Shaping a minibinder against a LytTR family regulator

The binder covers a surface formed by the C-terminal helix and neighboring strands of a LytTR family transcriptional regulator from Eubacterium ventriosum. All structures and outcomes here reflect how a computer model sees the interface, not laboratory measurement.

Target: MLELKDGRKIIINSIVYTTFSGHYVTIFMSDGEQIQTRSTQKDFEKMMESFGQLIPSFKGVMVNLEQVDGIEEDRFRMKDGEFVPISRRKYGEVKKQYTDFLMKKLMEKEET

Starting binder: QTLAERLVYRFANDPEFAAEFSADPVAYRFLQRLIERAQENPDYLSENRQQLELIAERIYDELRRRRQ

Computed backbone of the complex, before any changes:
């Protein structure tokens, strides 16, 4: 659960991706809602790292790996049908972070 | 045949190939788990095809680098 400075509470798994522009972060939610909050990029990324499922994929962009459906044309394809860019320079590292995430999820107990 | 299907088959049936993962316990355990899942559900590899292909590509890339 993420709490914004204005008291709004956000379920982390409901975040699809975030963008940073100027002094604001725009949080794109799985229900189509967009939530904007004031933060520096550094502070926001540090907070998101603590949750372990959001990673930087492109300049000013963080993606929620729980909401990724695959990779298509060097972009993340999201479960809601959106595409999130992956930096060409960081593609190998970002792809490694995603496949690490996938391996961990598939190795976790699946109730049988 | 997908990369993941080939990887699972070789790991299960080629002891020298499987031994190449002895120094990578994460990959070794993942491949063992994958075989267990495929044995329990014959459609497991196809149902998770996209995700498993990304993982298989990475595993083969890491193996290639180790051989160099």
């Amino acid at each position: 659960m993420l709490e914004l400075k204005d008291g709004r509470k956000i379920i982390i798994n409901s975040i699809v991706y975030t963008t940073f522009s100027g002094h604001y972060v725009t949080i794109f939610m799985s229900d189509g809602e967009q939530i904007q909050t004031r933060s520096t990029q550094k502070d926001f990324e540090k907070m998101m790292e603590s949750f372990g499922q959001l990673i930087p994929s492109f300049k000013g962009v963080m993606v929620n790996l729980e909401q990724v459906d695959g990779i298509e044309e060097d972009r993340f394809r999201m479960k809601d049908g959106e595409f999130v860019p992956i930096s060409r320079r960081k593609y190998g590292e970002v792809k490694k972070q995603y496949t690490d995430f996938l391996m961990k999820k598939l190795m976790e107990k699946e109730e049988t | 045949q997908t990369l993941a299907e080939r990887l699972v088959y070789r790991f299960a049936n080629d002891p020298e190939f499987a031994a190449e993962f002895s120094a990578d316990p994460v990959a070794y355990r993942f491949l063992q788990r994958l075989i267990e899942r495929a044995q329990e559900n014959p459609d497991y590899l196809s149902e998770n095809r996209q995700q498993l292909e990304l993982i298989a590509e990475r595993i083969y890339d890491e193996l290639r680098r180790r051989r160099q």

The binder has 68 residues, and every target residue mentioned is numbered 69 or higher. Each step mutates the reference, the best binder so far, and is compared with it. Mutations carry forward only when they improve on it.

Step 1. What does Phe30Ala + Tyr44His + Glu57Phe do? Prediction: It strongly destabilizes the complex, leaving no reliable binding mode. In the reference, Phe30 rests on target Met103, Leu106 and Met107, Tyr44 grazes Leu106, and Glu57 forms a salt bridge with Lys95. Losing both the ring and the charge plausibly contributes.

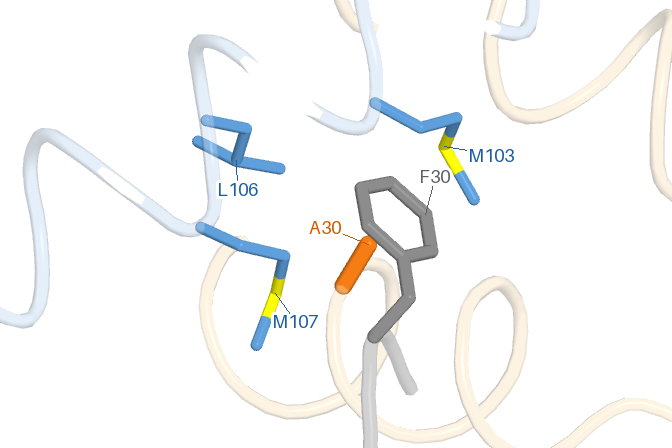
Phe30Ala, with the old side chain gray, the new one orange, and target Met103, Leu106 and Met107 blue. Dashes in these pictures mark polar contacts in a single prediction; the text follows the consensus of the predictions, so the two can differ.

Step 2. How does Ala27Ile + Gln51Pro fare? Prediction: It ranks better and becomes the reference. Pro51 keeps glutamine's contact with target Leu102, while Ile27 has no steady partner. Binder Arg33 now meets Met107, and Asn48 and Leu52 meet Leu106, added packing that may outweigh two hydrogen bonds lost elsewhere.

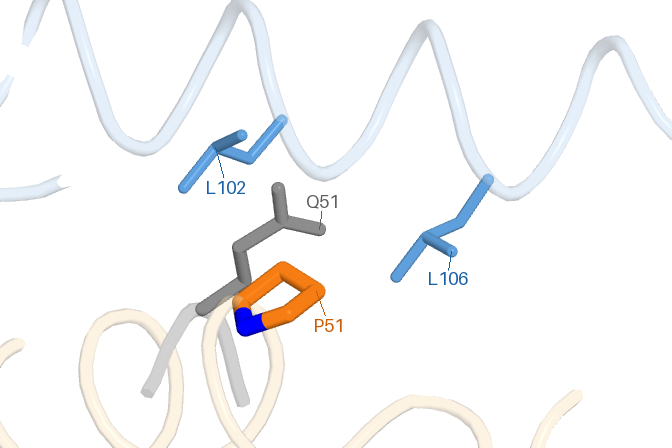
Gln51Pro beside target Leu102 and Leu106.

Step 3. What about Leu54Val + Ile55Leu? Prediction: Modelled affinity decreases sharply. Val54 retains target Tyr98 and adds Leu102, while Leu55 retains Leu102 and Met103 and adds Thr99. These contacts do not explain the drop, though side-chain shape may matter.

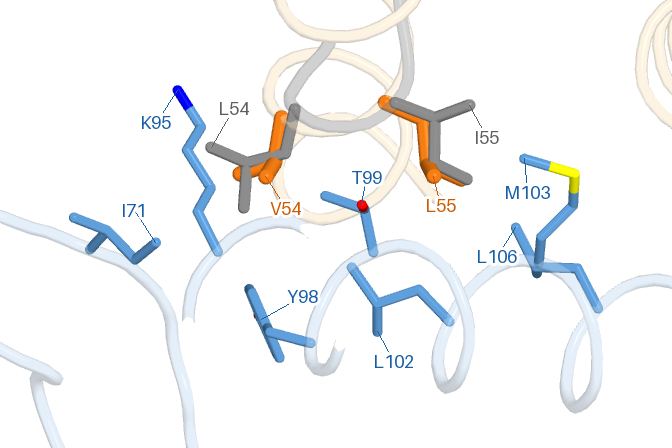
Leu54Val + Ile55Leu near target Tyr98, Thr99, Leu102 and Met103.

Step 4. What follows from Pro51Glu + Arg58Phe? Prediction: The pair is expected to reduce affinity. Glu51 only brushes target Leu102, where proline sits snugly. Phe58 lies against Lys96 and Thr99 but cannot reproduce arginine's hydrogen bond to Thr99 or salt bridge with Asp100. Either loss could be responsible.

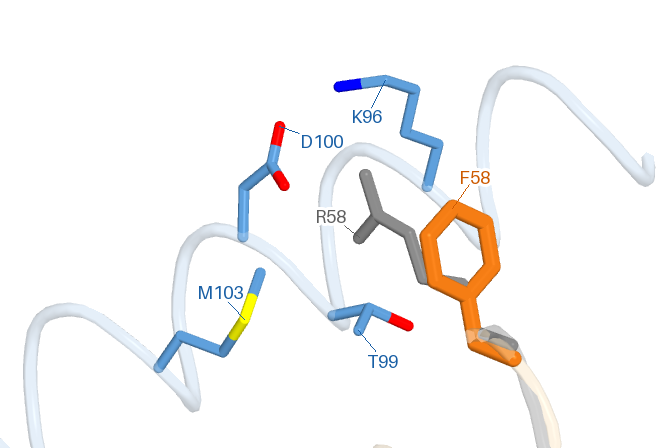
Arg58Phe with target Lys96, Thr99 and Asp100.

Step 5. How does Ser46Arg + Glu57Asp + Arg58Gln compare? Prediction: It stabilizes the complex, and all three mutations are kept. Arg46 makes no lasting contact, and Asp57 preserves the bridge to target Lys95. Gln58 gives up the Asp100 bridge but removes a positive charge beside Lys96. That relief may encourage the new bridges from binder Asp61 to Lys95 and Glu62 to Lys96.

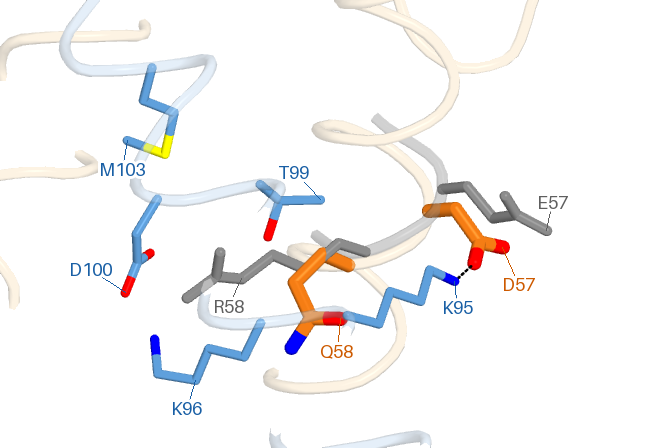
Glu57Asp + Arg58Gln near target Lys95, Lys96, Thr99 and Asp100.

Step 6. What happens with Pro51Glu + Glu53Asp + Asp57Glu? Prediction: The design ranks worse. Position 51 still meets target Leu102, 53 stays off the target, and 57 still pairs with Lys95. However, binder Leu52 loses Leu106 and Leu54 loses Leu102, suggesting looser hydrophobic packing.

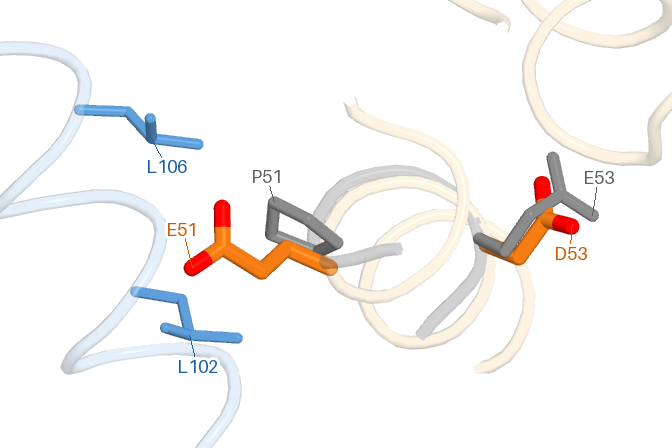
Pro51Glu + Glu53Asp with target Leu102 and Leu106.

Step 7. What is the effect of Ile27Leu + Gln58Lys? Prediction: It is very harmful. Position 27 skims target Met103 either way. Lys58 gains a salt bridge with Asp100, but binder Asp61 and Glu62 lose theirs with Lys95 and Lys96. A positive charge so near the target's lysines may disturb those pairings.

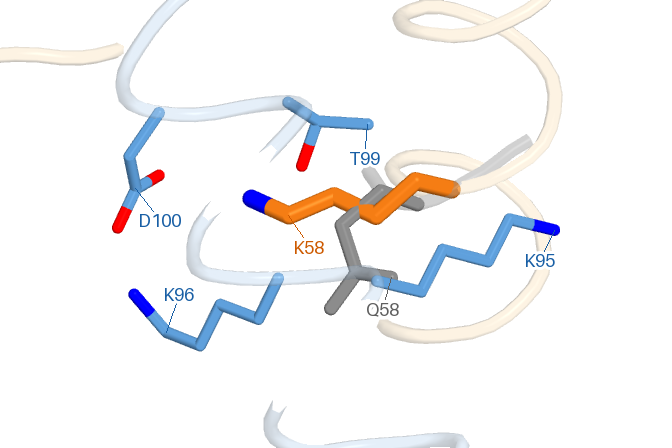
Gln58Lys among target Lys95, Lys96, Thr99 and Asp100.

Step 8. Where does Tyr44Lys + Ile55Leu rank? Prediction: Far worse, with no dependable placement of the binder. In the reference, Tyr44 leans on target Glu110, and Ile55 on Leu102 and Met103. Ile55Leu also features in step 3, hinting that isoleucine's branching matters, although neither step isolates it.

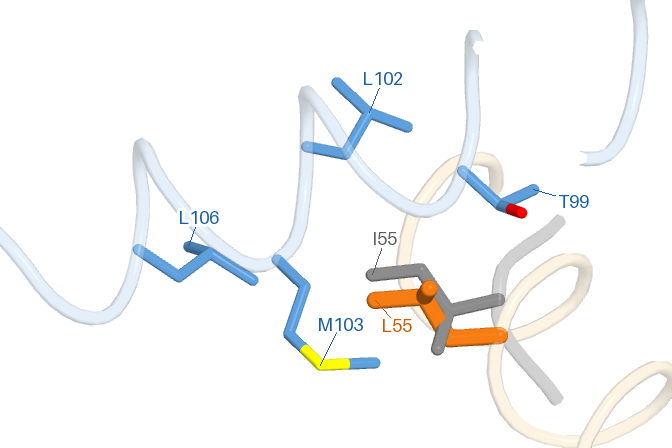
Ile55Leu with target Thr99, Leu102, Met103 and Leu106.

Step 9. What does Gln50Ala + Leu54Gln change? Prediction: Computed affinity decreases. Ala50 loses glutamine's faint contacts, and Gln54 only grazes target Tyr98 and Leu102, which leucine covers. The binder shifts, losing Pro51's contact with Leu102 and Asp57's bridge to Lys95. A polar amide probably suits this hydrophobic patch poorly.

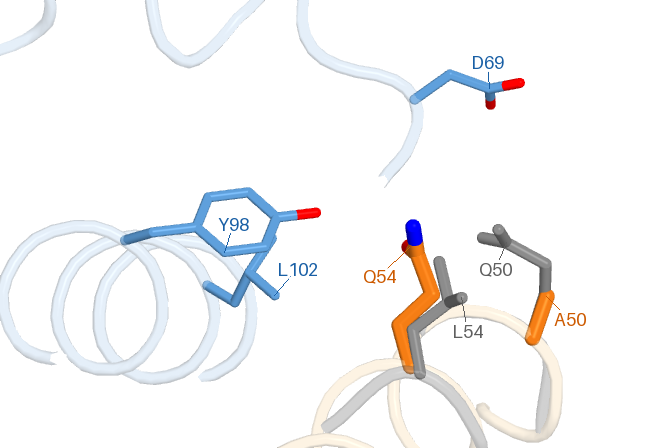
Gln50Ala + Leu54Gln near target Asp69, Tyr98 and Leu102, with the old binder overlaid on the new pose.

Step 10. How about Phe30Ile + Pro51Glu? Prediction: The pair is harmless but no improvement, so the reference stands. Ile30 holds target Met103 and Met107 but releases Leu106, and Glu51 stays on Leu102. Binder Arg33 and Leu34 take up Leu106, perhaps offsetting contacts lost by Leu52, Leu54 and Asp57.

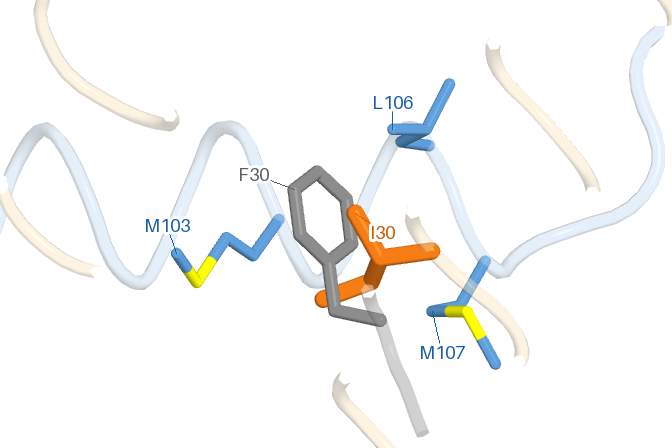
Phe30Ile beside target Met103, Leu106 and Met107.

Step 11. What comes of Phe30Trp + Arg37Ala + Ile55Gln? Prediction: The complex is greatly destabilized, and its arrangement is uncertain. Tryptophan may crowd target Met103, Leu106 and Met107, alanine cannot keep Arg37's bridge to Glu110, and glutamine brings polarity to Ile55's hydrophobic site. Their effects cannot be separated.

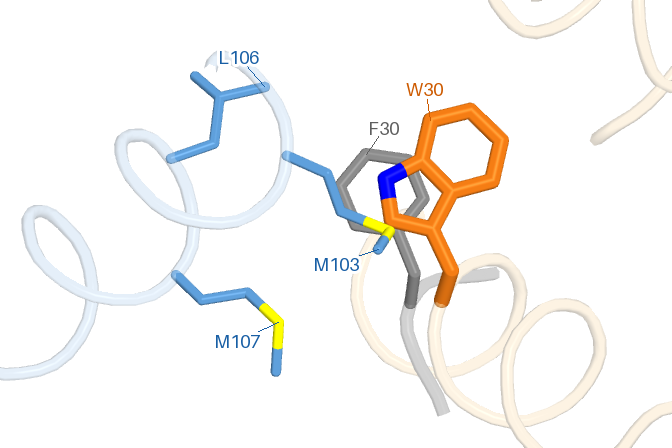
Phe30Trp with target Met103, Leu106 and Met107.

Step 12. How does Phe30Lys + Leu52Ile perform? Prediction: It is expected to reduce affinity greatly, and no clear binding mode emerges. Lysine likely makes a poor partner for the nonpolar target residues under Phe30, while isoleucine may upset Leu52's fit against Leu106.

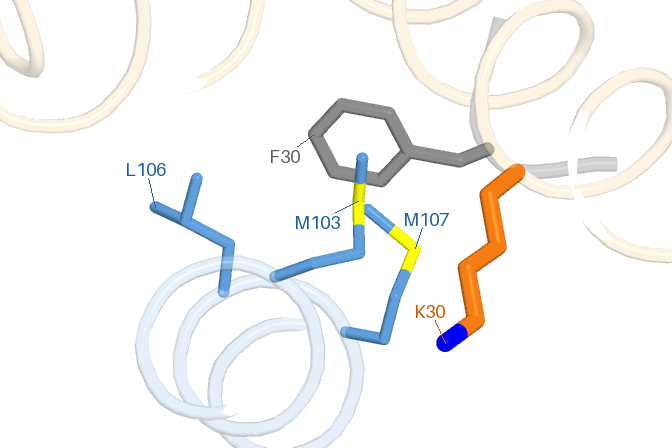
Phe30Lys with target Met103, Leu106 and Met107.

Step 13. What does Tyr44Asn + Gln58Glu bring? Prediction: It ranks far worse. Asn44 loses tyrosine's contact with target Glu110. Glu58 still lies against Lys96 and Thr99, but binder Asp61 and Glu62 lose their salt bridges. Another acid may unsettle this already acidic stretch of the binder.

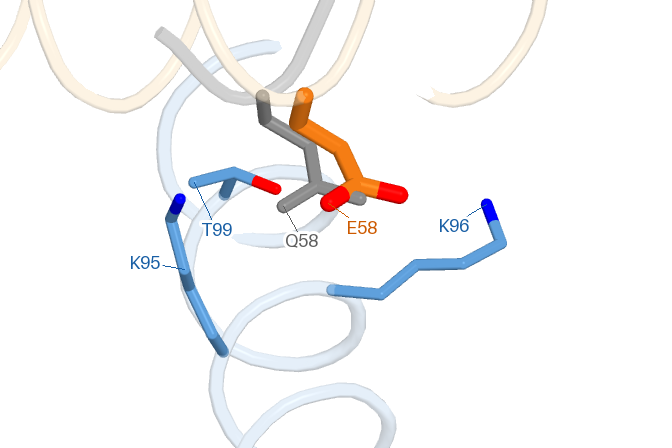
Gln58Glu near target Lys95, Lys96 and Thr99.

Step 14. What happens with Val26Leu + Gln50Arg? Prediction: Modelled affinity increases, making this the reference. Where valine scarcely reaches target Met103, the longer Leu26 settles against Asp100, Met103 and Lys104. Arg50 turns a glancing contact with Asp69 into a salt bridge and a backbone hydrogen bond, despite the target's nearby Arg77. Either mutation, or both, may supply the gain.

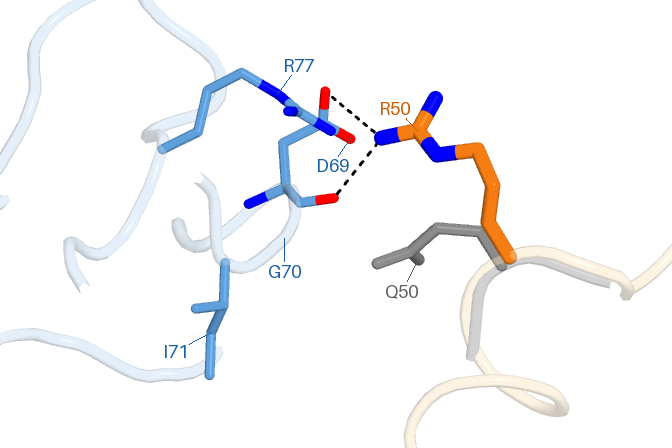
Gln50Arg with target Asp69, Gly70, Ile71 and Arg77.

Step 15. How does Phe30Leu + Ile55Glu fare? Prediction: It is very harmful, leaving the binder's position unresolved. Leucine offers target Met103, Leu106 and Met107 less surface than phenylalanine does, and burying glutamate against Leu102 and Met103 is probably costly.

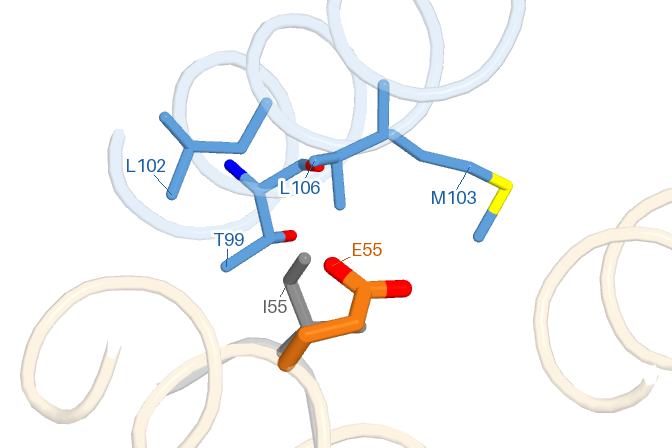
Ile55Glu with target Thr99, Leu102, Met103 and Leu106.

Step 16. What is the effect of Tyr9Asp + Arg49Ala? Prediction: Expected affinity is about unchanged, and neither mutation is kept. Neither position steadily touches the target before or after, which may explain the indifference, although binder Arg50 loses its hydrogen bond to Asp69.

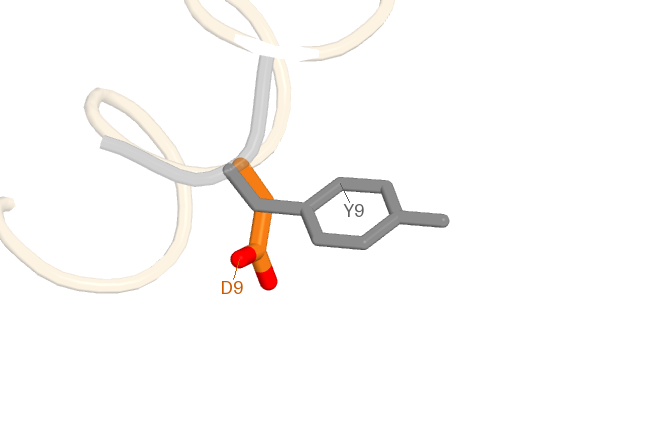
Tyr9Asp, with no target residue near enough to draw.

Step 17. What about Phe30Tyr + Gln58His? Prediction: It strongly destabilizes the complex. Tyr30 keeps target Met103 and Leu106 but loses Met107, perhaps because its hydroxyl fits poorly. His58 retains Lys96 and Thr99, yet binder Glu62 loses its bridge to Lys96, and Arg50 its hydrogen bond to Asp69.

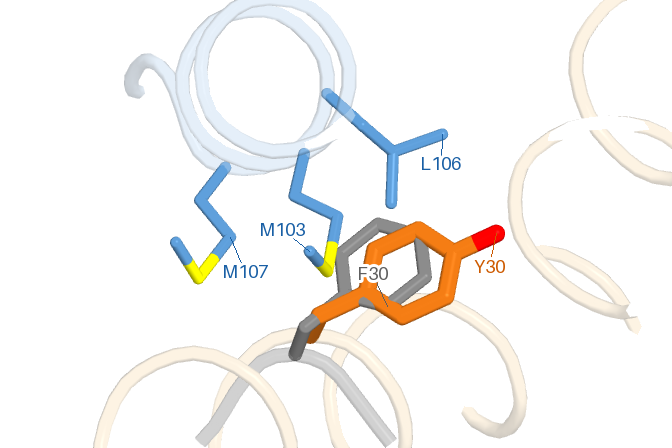
Phe30Tyr beside target Met103, Leu106 and Met107.

The best design comes from step 14 and carries Val26Leu + Ala27Ile + Ser46Arg + Gln50Arg + Gln51Pro + Glu57Asp + Arg58Gln. It ranks far better than the start, with a confidently predicted interface.

Final binder: QTLAERLVYRFANDPEFAAEFSADPLIYRFLQRLIERAQENPDYLRENRRPLELIADQIYDELRRRRQ

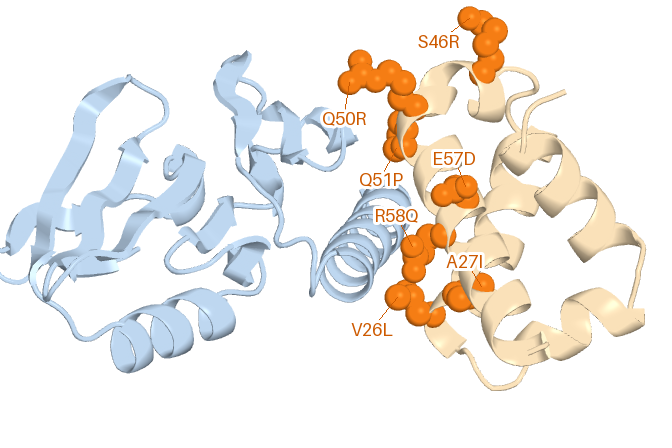
The final complex, with the target pale blue, the binder pale orange, and side chains that differ from the start as orange spheres.

What does this target want from a binder? The predictions favor a hydrophobic center on binder helices 3 and 4: Phe30 over target Met103, Leu106 and Met107, Ile55 on Leu102 and Met103, and Leu54 on Tyr98, supported by Leu26, Ile27 and Pro51. Around it they favor complementary charges, with Arg50 facing target Asp69, Asp57 and Asp61 facing Lys95, Glu62 facing Lys96, and Arg33 facing Glu110. Neutral glutamine is preferred at 58.

They disfavor polar or charged residues at 30, 54 and 55, and lysine or glutamate at 58. Every step replacing Ile55, even with leucine, or Tyr44 ranks far worse, and isoleucine is the only Phe30 substitute tried that holds level. Because mutations always come in groups, these preferences for single positions remain inferences.